Student: The target is a type II toxin-antitoxin system VapC family toxin from Candidatus Woesearchaeota: MRYFFDTYALVEIAEGSLSYEKYLESDAVTLKDNLAELYYFLLKKYDDKTADFFLDKFSKIAVELPITFIAKAMIFKHNHTKTRFSYIDCLGYIYSLENKRIFLTGDRAFEGMENVELVR

The starting nanobody, numbered sequentially along its chain, is: DVQLQESGGGLVQAGGSLRLSCAASGSTDSIVIRGWWRQAPGKEREFVARITVSGVTDLADSVKGRFTISIDSAENTLALQMNRLKPEDTAVYYCFAVSFRSYWGQGTQVTVSS

Structure prediction before any mutation:
């Protein structure tokens, strides 16, 4: 299985969540934008040493977002305004669809959506 | 890699206390988070407590005010002080550590009788 780790998944993996353990050996990618969110979350909840460690760890799976996906992601966001998807959620989700990767998240806002594996 | 060994479990009366220990050996310098999970009979494993290398803690709501997590860096030992124990705390307690991957101990049984 090929995955995209959203920020929720990155946080759960960093915190040692049992429900995410089976994804640690998966073929996964994420965006640099998701890593920025992860870093800030870890900095606020824990400390800079913890945040630095996981930024370094996940930098190895960071990919560039093609410019052509920006328009698609923002159109998707525009068409789903009532769900309150973040800017970064939409970028990651569209990247996942375009690259045939499963969008891995625990955010219930994605429940029932195409190409989503919801793990809490 | 990393090996984790729990100790200190046992049988205790409700209202009593226990102190769990977890010794870590191997490539322990890369560990950034350590903690405890537990599994009651017929239940899924649940988070109990975690602590960072810098000493920042996070505890499950069900144990806040009763449990304390700490690291003895000189002995490379993680501890869980469990006070005011309840029958609902009965479980197998697992030590875990997070680095490039997650590591788990074999578990230690805690039984709280009413």
């Amino acid at each position: 299985m090929r995955y995209f780790f959203d920020t929720y998944a990155l946080v759960e993996i960093a915190e040692g969540s049992l429900s995410y353990e089976k994804y640690l050996e998966s073929d996964a990618v994420t965006l640099k934008d998701n890593l920025a969110e992860l870093y800030y979350f870890l900095l606020k909840k824990y400390d800079d040493k913890t945040a630095d460690f996981f930024l370094d760890k996940f930098s190895k799976i960071a990919v560039e977002l093609p410019i052509t996906f920006i328009a698609k992601a923002m159109i998707f966001k525009h068409n789903h305004t009532k769900t309150r998807f973040s800017y970064i959620d939409c970028l990651g989700y569209i990247y996942s669809l375009e690259n045939k990767r499963i969008f891995l998240t625990g955010d219930r806002a994605f429940e029932g959506m195409e190409n989503v594996e919801l793990v809490r | 890699d990393v090996q984790l060994q729990e100790s200190g479990g046992g049988l205790v009366q409700a209202g009593g206390s226990l102190r769990l220990s977890c010794a870590a050996s191997g490539s322990t310098d890369s560990i950034v988070i350590r903690g405890w999970w537990r599994q009651a009979p017929g239940k899924e494993r649940e988070f109990v407590a975690r602590i960072t290398v810098s000493g920042v803690t996070d505890l499950a709501d069900s144990v806040k005010g009763r449990f304390t997590i700490s690291i003895d860096s000189a002995e490379n030992t993680l501890a869980l002080q469990m006070n005011r124990l309840k029958p609902e705390d009965t479980a197998v307690y697992y030590c875990f550590a997070v680095s490039f991957r997650s590591y788990w101990g074999q578990g230690t049984q805690v039984t709280v009788s009413s």

Tutor: The structures and effects we discuss are computed by a model, so they are plausible but unverified by measurement.

Student: Do S54->Y and D58->F, both in CDR2, make the binder less effective?

Tutor: Yes, far less, the model predicts. Binder S54 only grazes the target's D47 and K49, while binder D58 forms a salt bridge with its K45. Phenylalanine cannot pair with that charge, but the variant has no reliable pose, and either swap could be responsible.

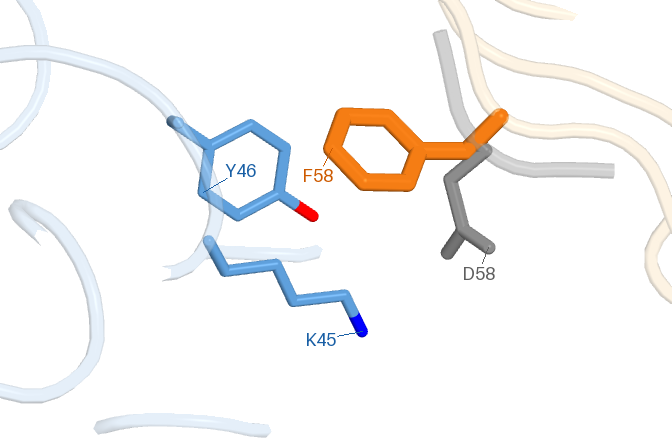
D58->F beside the target's K45 and Y46, with the old side chain gray, the new one orange and target residues blue. Each close-up shows one of several predicted models, with close polar atoms joined by dashes; the description keeps to bonds found in a majority of the models.

Student: What is predicted for S54->R in CDR2 with S99->I in CDR3?

Tutor: Decline, and a steep one. Both serines lie at the fringe of the interface, S99 near the target's F53, F54 and K57. With larger replacements the model settles on no pose, so contacts cannot apportion the blame.

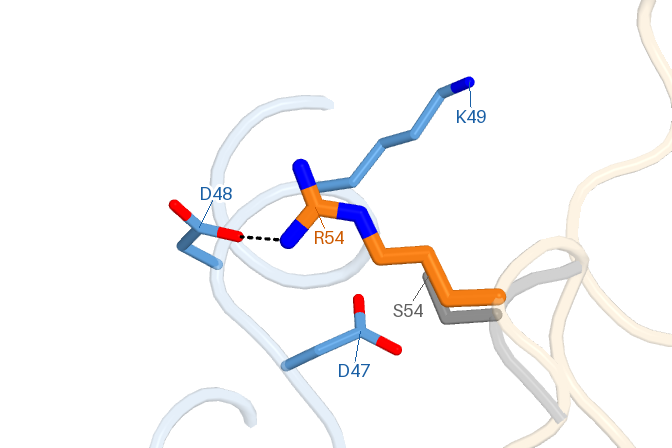
S54->R with the target's D47, D48 and K49.

Student: What affinity change is expected for V53->S in CDR2?

Tutor: An increase, making this the best design so far. Neither valine nor serine touches the target steadily here, so contacts don't explain the gain. A smaller residue may suit the loop's shape.

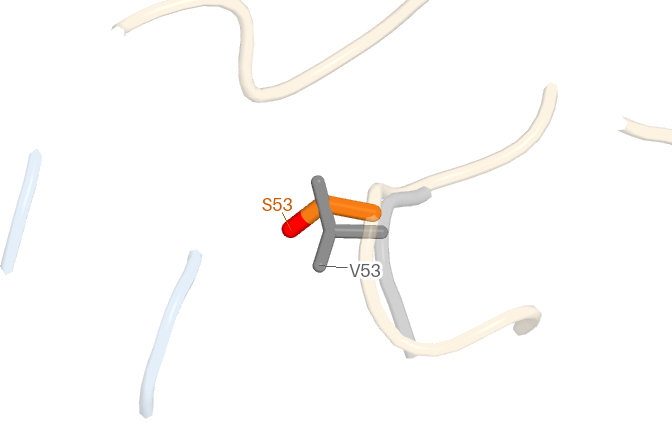
V53->S, with no target residue close enough to draw.

Student: Does D58->T bind more strongly than that design?

Tutor: No, predicted binding weakens sharply. Aspartate pairs with the target's K45, whereas neutral threonine just brushes K45 and Y46. Binder I33 and V56 also lose their packing against target T50 and D47. The salt bridge seems to anchor this side of the interface, outweighing aspartate's closeness to the like-charged target E15.

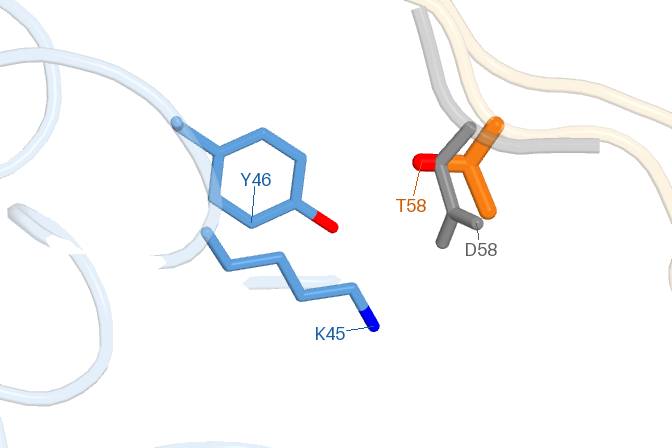
D58->T with the target's K45 and Y46.

Student: Give me a call on R101->M in CDR3: keep, cut or indifferent?

Tutor: Indifferent; modelled binding is flat, so arginine stays. Its salt bridge with the target's E25 becomes simple packing, and binder F100 gains contact with target K57. Apparently this charge pair is dispensable.

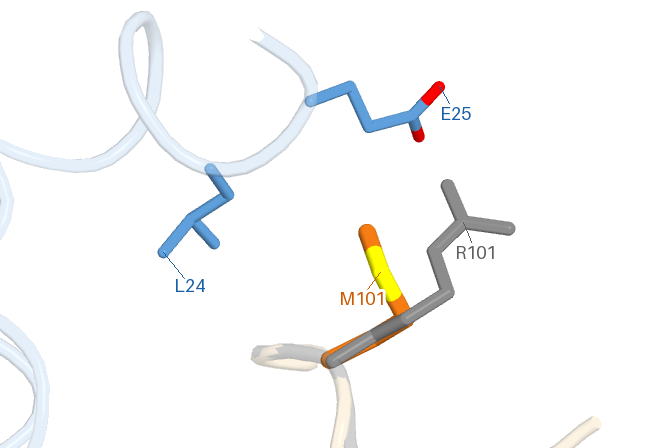
R101->M with the target's L24 and E25.

Student: Does S99->I by itself render the binder less effective?

Tutor: Yes, much less in the prediction. In the best design so far, S99 has a backbone hydrogen bond with the target's K57; with isoleucine, no dependable pose emerges. Its branched side chain may crowd the loop, and this swap could account for the earlier decline alongside S54->R.

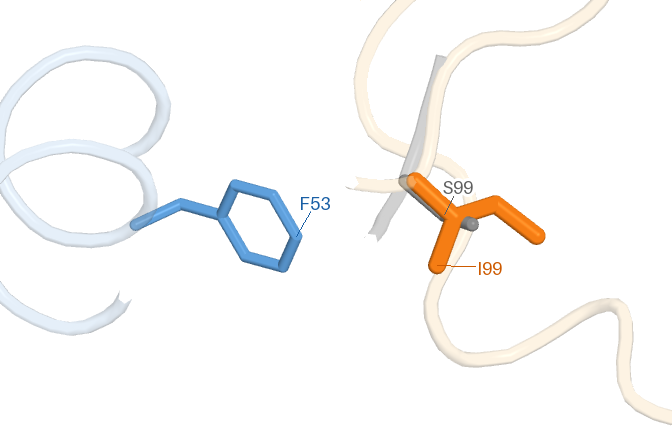
S99->I with the target's F53.

Student: A verdict on the modelled effect of S99->W?

Tutor: Decline, again large. Tryptophan packs against the target's F53, but the backbone bond to K57 disappears and binder F100 loses its own contact with F53. Bulk here seems to displace more than it adds.

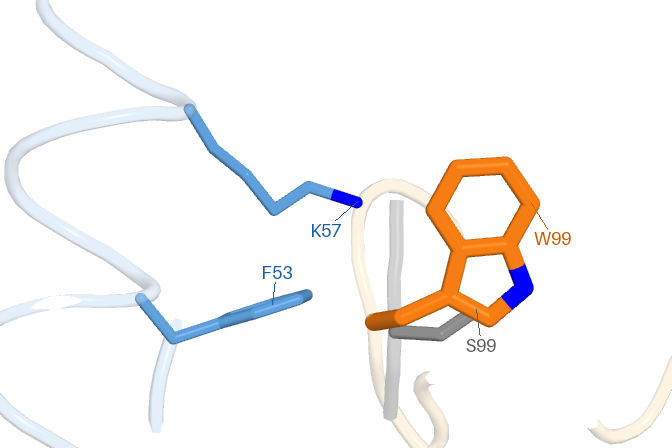
S99->W with the target's F53 and K57.

Student: What is the expected affinity change for V98->N with F100->W, both in CDR3?

Tutor: A decrease. Asparagine trades valine's packing on the target's F54 for a hydrogen bond to the A14 backbone. Tryptophan spreads across target L24, F53, F54, K57 and F58, but lacks phenylalanine's backbone bond to K57. Binder W37 also loses target S17, and binder R50 its bond to the target's E15 backbone. Broader contact need not mean a better fit, though neither swap is isolated.

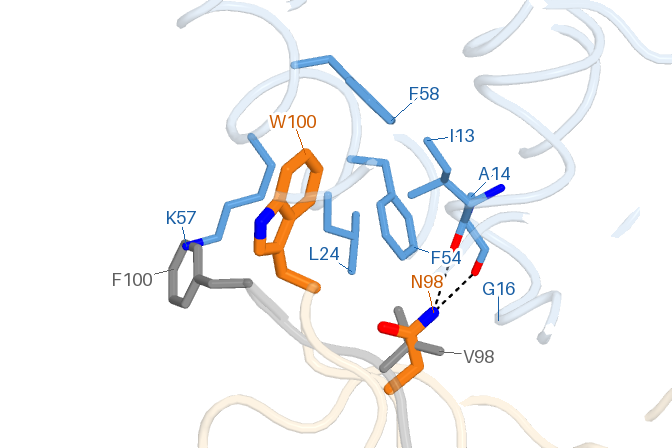
V98->N and F100->W with target residues including A14, L24, F54, K57 and F58.

Student: Does F100->E bring stronger binding than the best design so far?

Tutor: No, predicted binding about matches it, and phenylalanine remains. Glutamate gives up packing on the target's F53, adds a salt bridge with K57 and retains the backbone bond to that lysine. The shared backbone bond may matter more than either side chain.

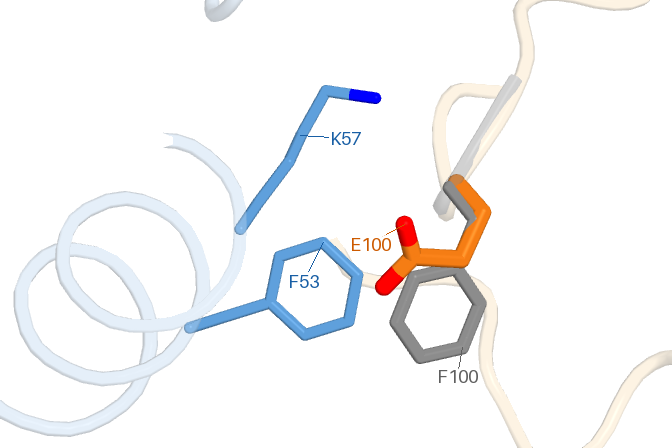
F100->E with the target's F53 and K57.

Student: Keep, cut or indifferent on S99->G?

Tutor: Keep; computed binding improves, and this becomes the best design so far. Glycine preserves the backbone bond to the target's K57, and the binder's framework W104 now reaches target L24. Having no side chain probably lets CDR3 settle more comfortably, which fits the trouble with isoleucine and tryptophan.

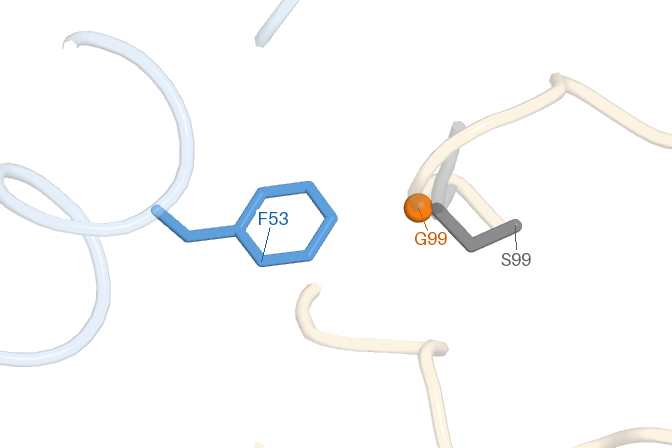
S99->G with the target's F53.

Student: Do T52->V in CDR2 and V98->E in CDR3 make the binder less effective?

Tutor: Yes, predicted binding falls a long way. Valine at 52 still rests on the target's Y46 but cannot make threonine's hydrogen bond to D47, which binder S54 picks up. Glutamate stays against target F54 and forms a salt bridge with K57, while binder F100 loses its backbone bond there. Binder R50 and V56 shed contacts too. A charge may be unwelcome beside that aromatic ring, but either swap could be costly.

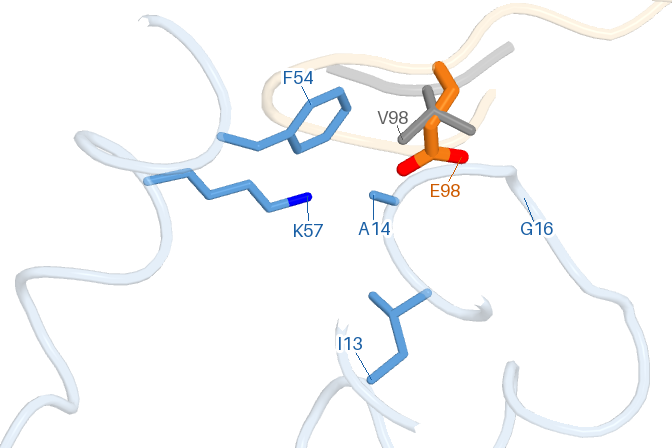
V98->E with the target's I13, A14, G16, F54 and K57.

Student: Sum up the prediction for S53->A.

Tutor: Unchanged, so serine stays. It only skims the target's K49, and alanine makes no lasting contact. This suggests the earlier gain owes more to removing valine than to adding a hydroxyl.

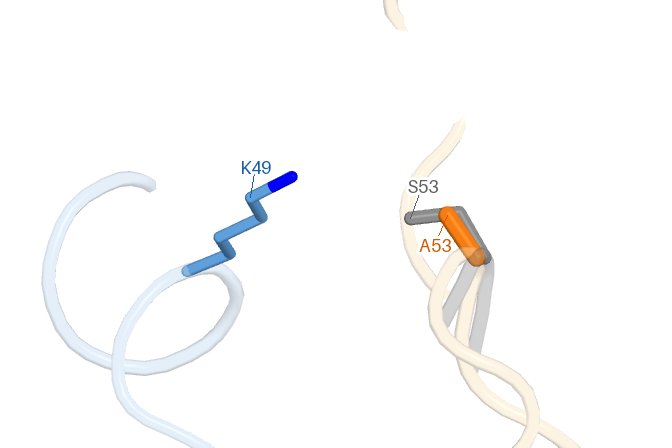
S53->A with the target's K49.

Student: What affinity change should I expect from F100->I?

Tutor: None to speak of, and the swap is left out. Isoleucine packs on the target's F53 and, like phenylalanine and glutamate, keeps the backbone bond to K57. Quite different side chains seem acceptable while that bond survives.

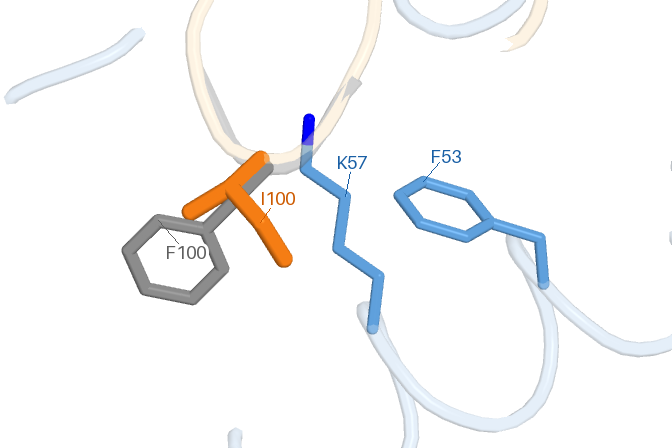
F100->I with the target's F53 and K57.

Student: Does F96->L in CDR3 strengthen binding?

Tutor: No, it comes out level in the model, so F96 stays. Both residues cover the target's G16, suggesting an aromatic ring is optional. Nearby, binder W104 exchanges packing on target L24 for a hydrogen bond to E21, and binder R50 loses its bond to the target's E15 backbone.

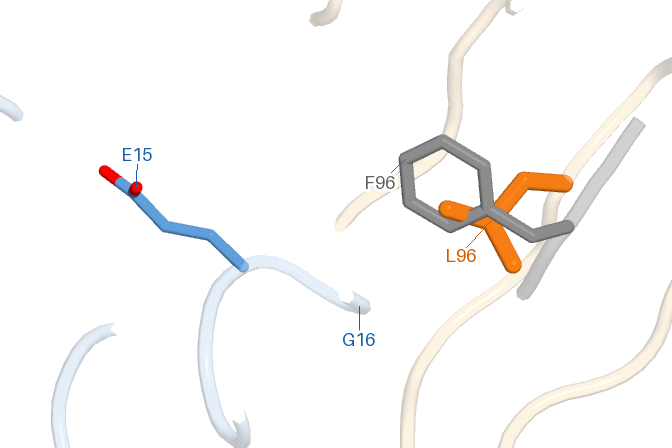
F96->L with the target's E15 and G16.

Student: Your call on S30->D in CDR1?

Tutor: Indifferent; predicted binding is flat. Aspartate leans on the target's F53, which serine hardly reaches, and binder S53 gains a hydrogen bond to target K49. That isn't enough to carry the swap forward.

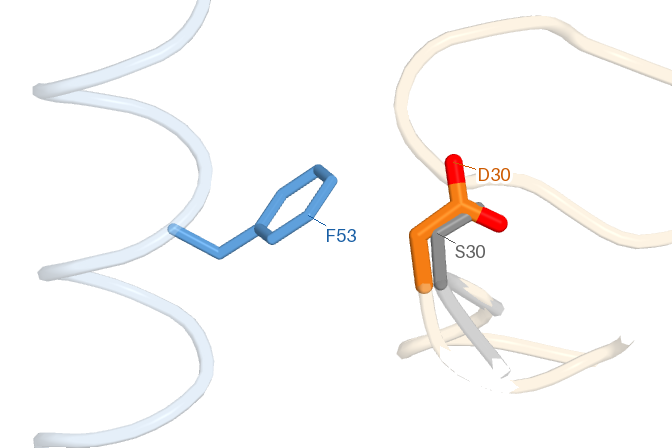
S30->D with the target's F53.

Student: Does the opposite charge, S30->R, render the binder less effective?

Tutor: No, it is modelled as equally effective, and serine remains. Arginine also lies against the target's F53, while the hydrogen bond to target D47 passes from binder T52 to S54. Tolerating either charge suggests position 30 is peripheral.

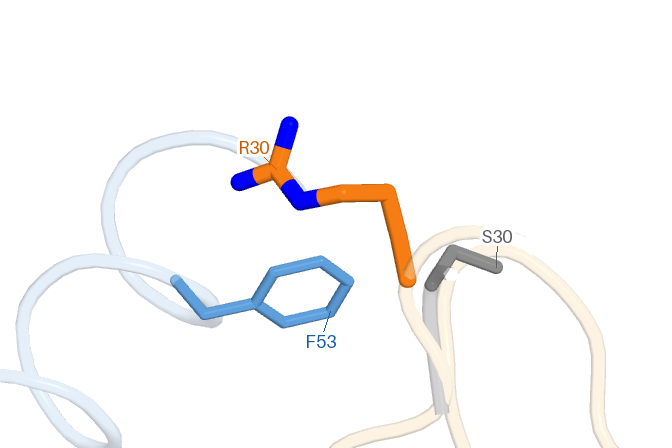
S30->R with the target's F53.

Student: A verdict on the predicted result of S54->E with G99->K?

Tutor: Decline. Glutamate improves on serine's faint contact, packing on the target's D47 and forming a salt bridge with K49. Lysine, however, lacks glycine's backbone bond to target K57, and binder W104 slips off target E21 and L24. Earlier variants make position 99 the likelier culprit, though glutamate is untested alone.

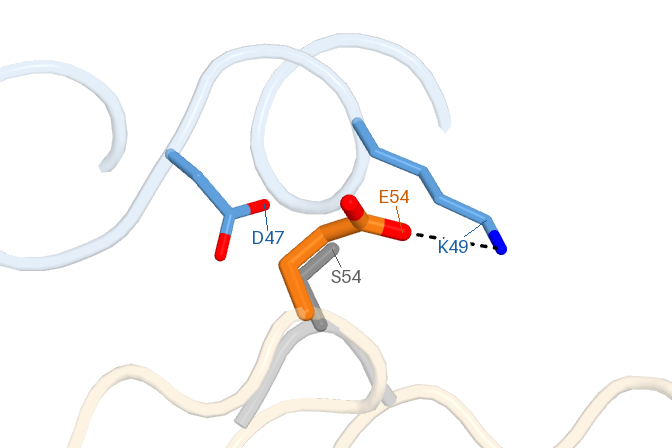
S54->E with the target's D47 and K49.

Student: What is the expected affinity change for V32->A in CDR1 with R50->L in CDR2?

Tutor: An increase, so both are adopted. Alanine maintains valine's packing on the target's F53 and F54. Leucine gives up arginine's salt bridge with target E15 and hydrogen bonds to E15 and Y46, yet packs on both and removes a positive charge near K45. Binder W37 now bonds to the target's E15 backbone, binder Y94 meets target L18, and S54 replaces T52 in bonding to target D47. Less bulk and repulsion may allow a closer fit, but the swaps' shares cannot be separated.

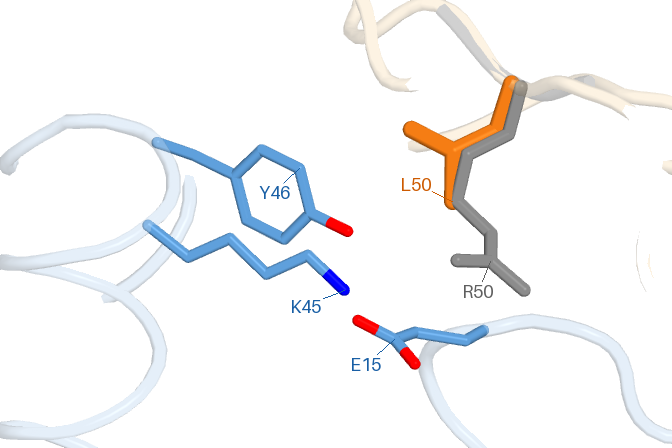
R50->L with the target's E15, K45 and Y46.

Student: Which design is best overall?

Tutor: That one, carrying V32->A, R50->L, V53->S and S99->G. It has a confidently modelled interface and is predicted to bind far better than the start: DVQLQESGGGLVQAGGSLRLSCAASGSTDSIAIRGWWRQAPGKEREFVALITSSGVTDLADSVKGRFTISIDSAENTLALQMNRLKPEDTAVYYCFAVGFRSYWGQGTQVTVSS

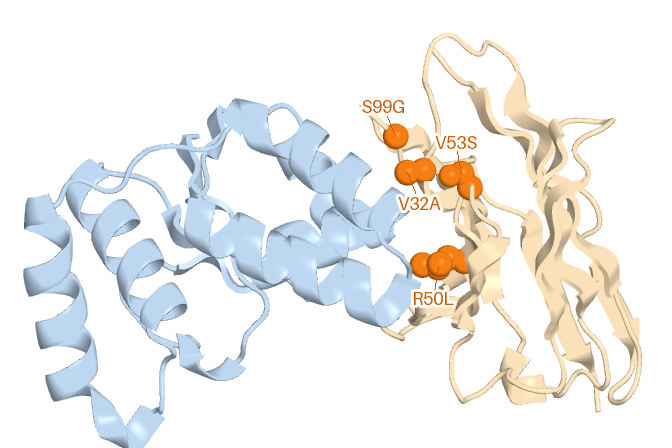
The final complex, with the target pale blue, the binder pale orange and side chains that differ from the start as orange spheres.

Student: So what does this target want from a binder?

Tutor: The predictions favor aspartate at binder position 58, facing the target's K45, and glycine at 99, with the backbone at 99 and 100 bonding to target K57. They favor compact hydrophobic residues, A32, I33 and V98, against the target's F53 and F54 patch. Binder L50, T52 and V56 cover target Y46, with a hydroxyl at 52 or 54 for target D47, though A32 and L50 are supported only as a pair. The framework's W37, R45, Y94 and W104, with a hydrophobic residue at 96, cover the target's E15 to L18 stretch.

Small residues suit binder position 53, while 30, 100 and 101 tolerate variety. The predictions argue against bulk at 99, against removing the charge at 58 and, more tentatively, against polar residues at 98 or enlarging 54. Above all, they discourage adding side-chain contacts at the expense of the backbone bonds to the target's K57.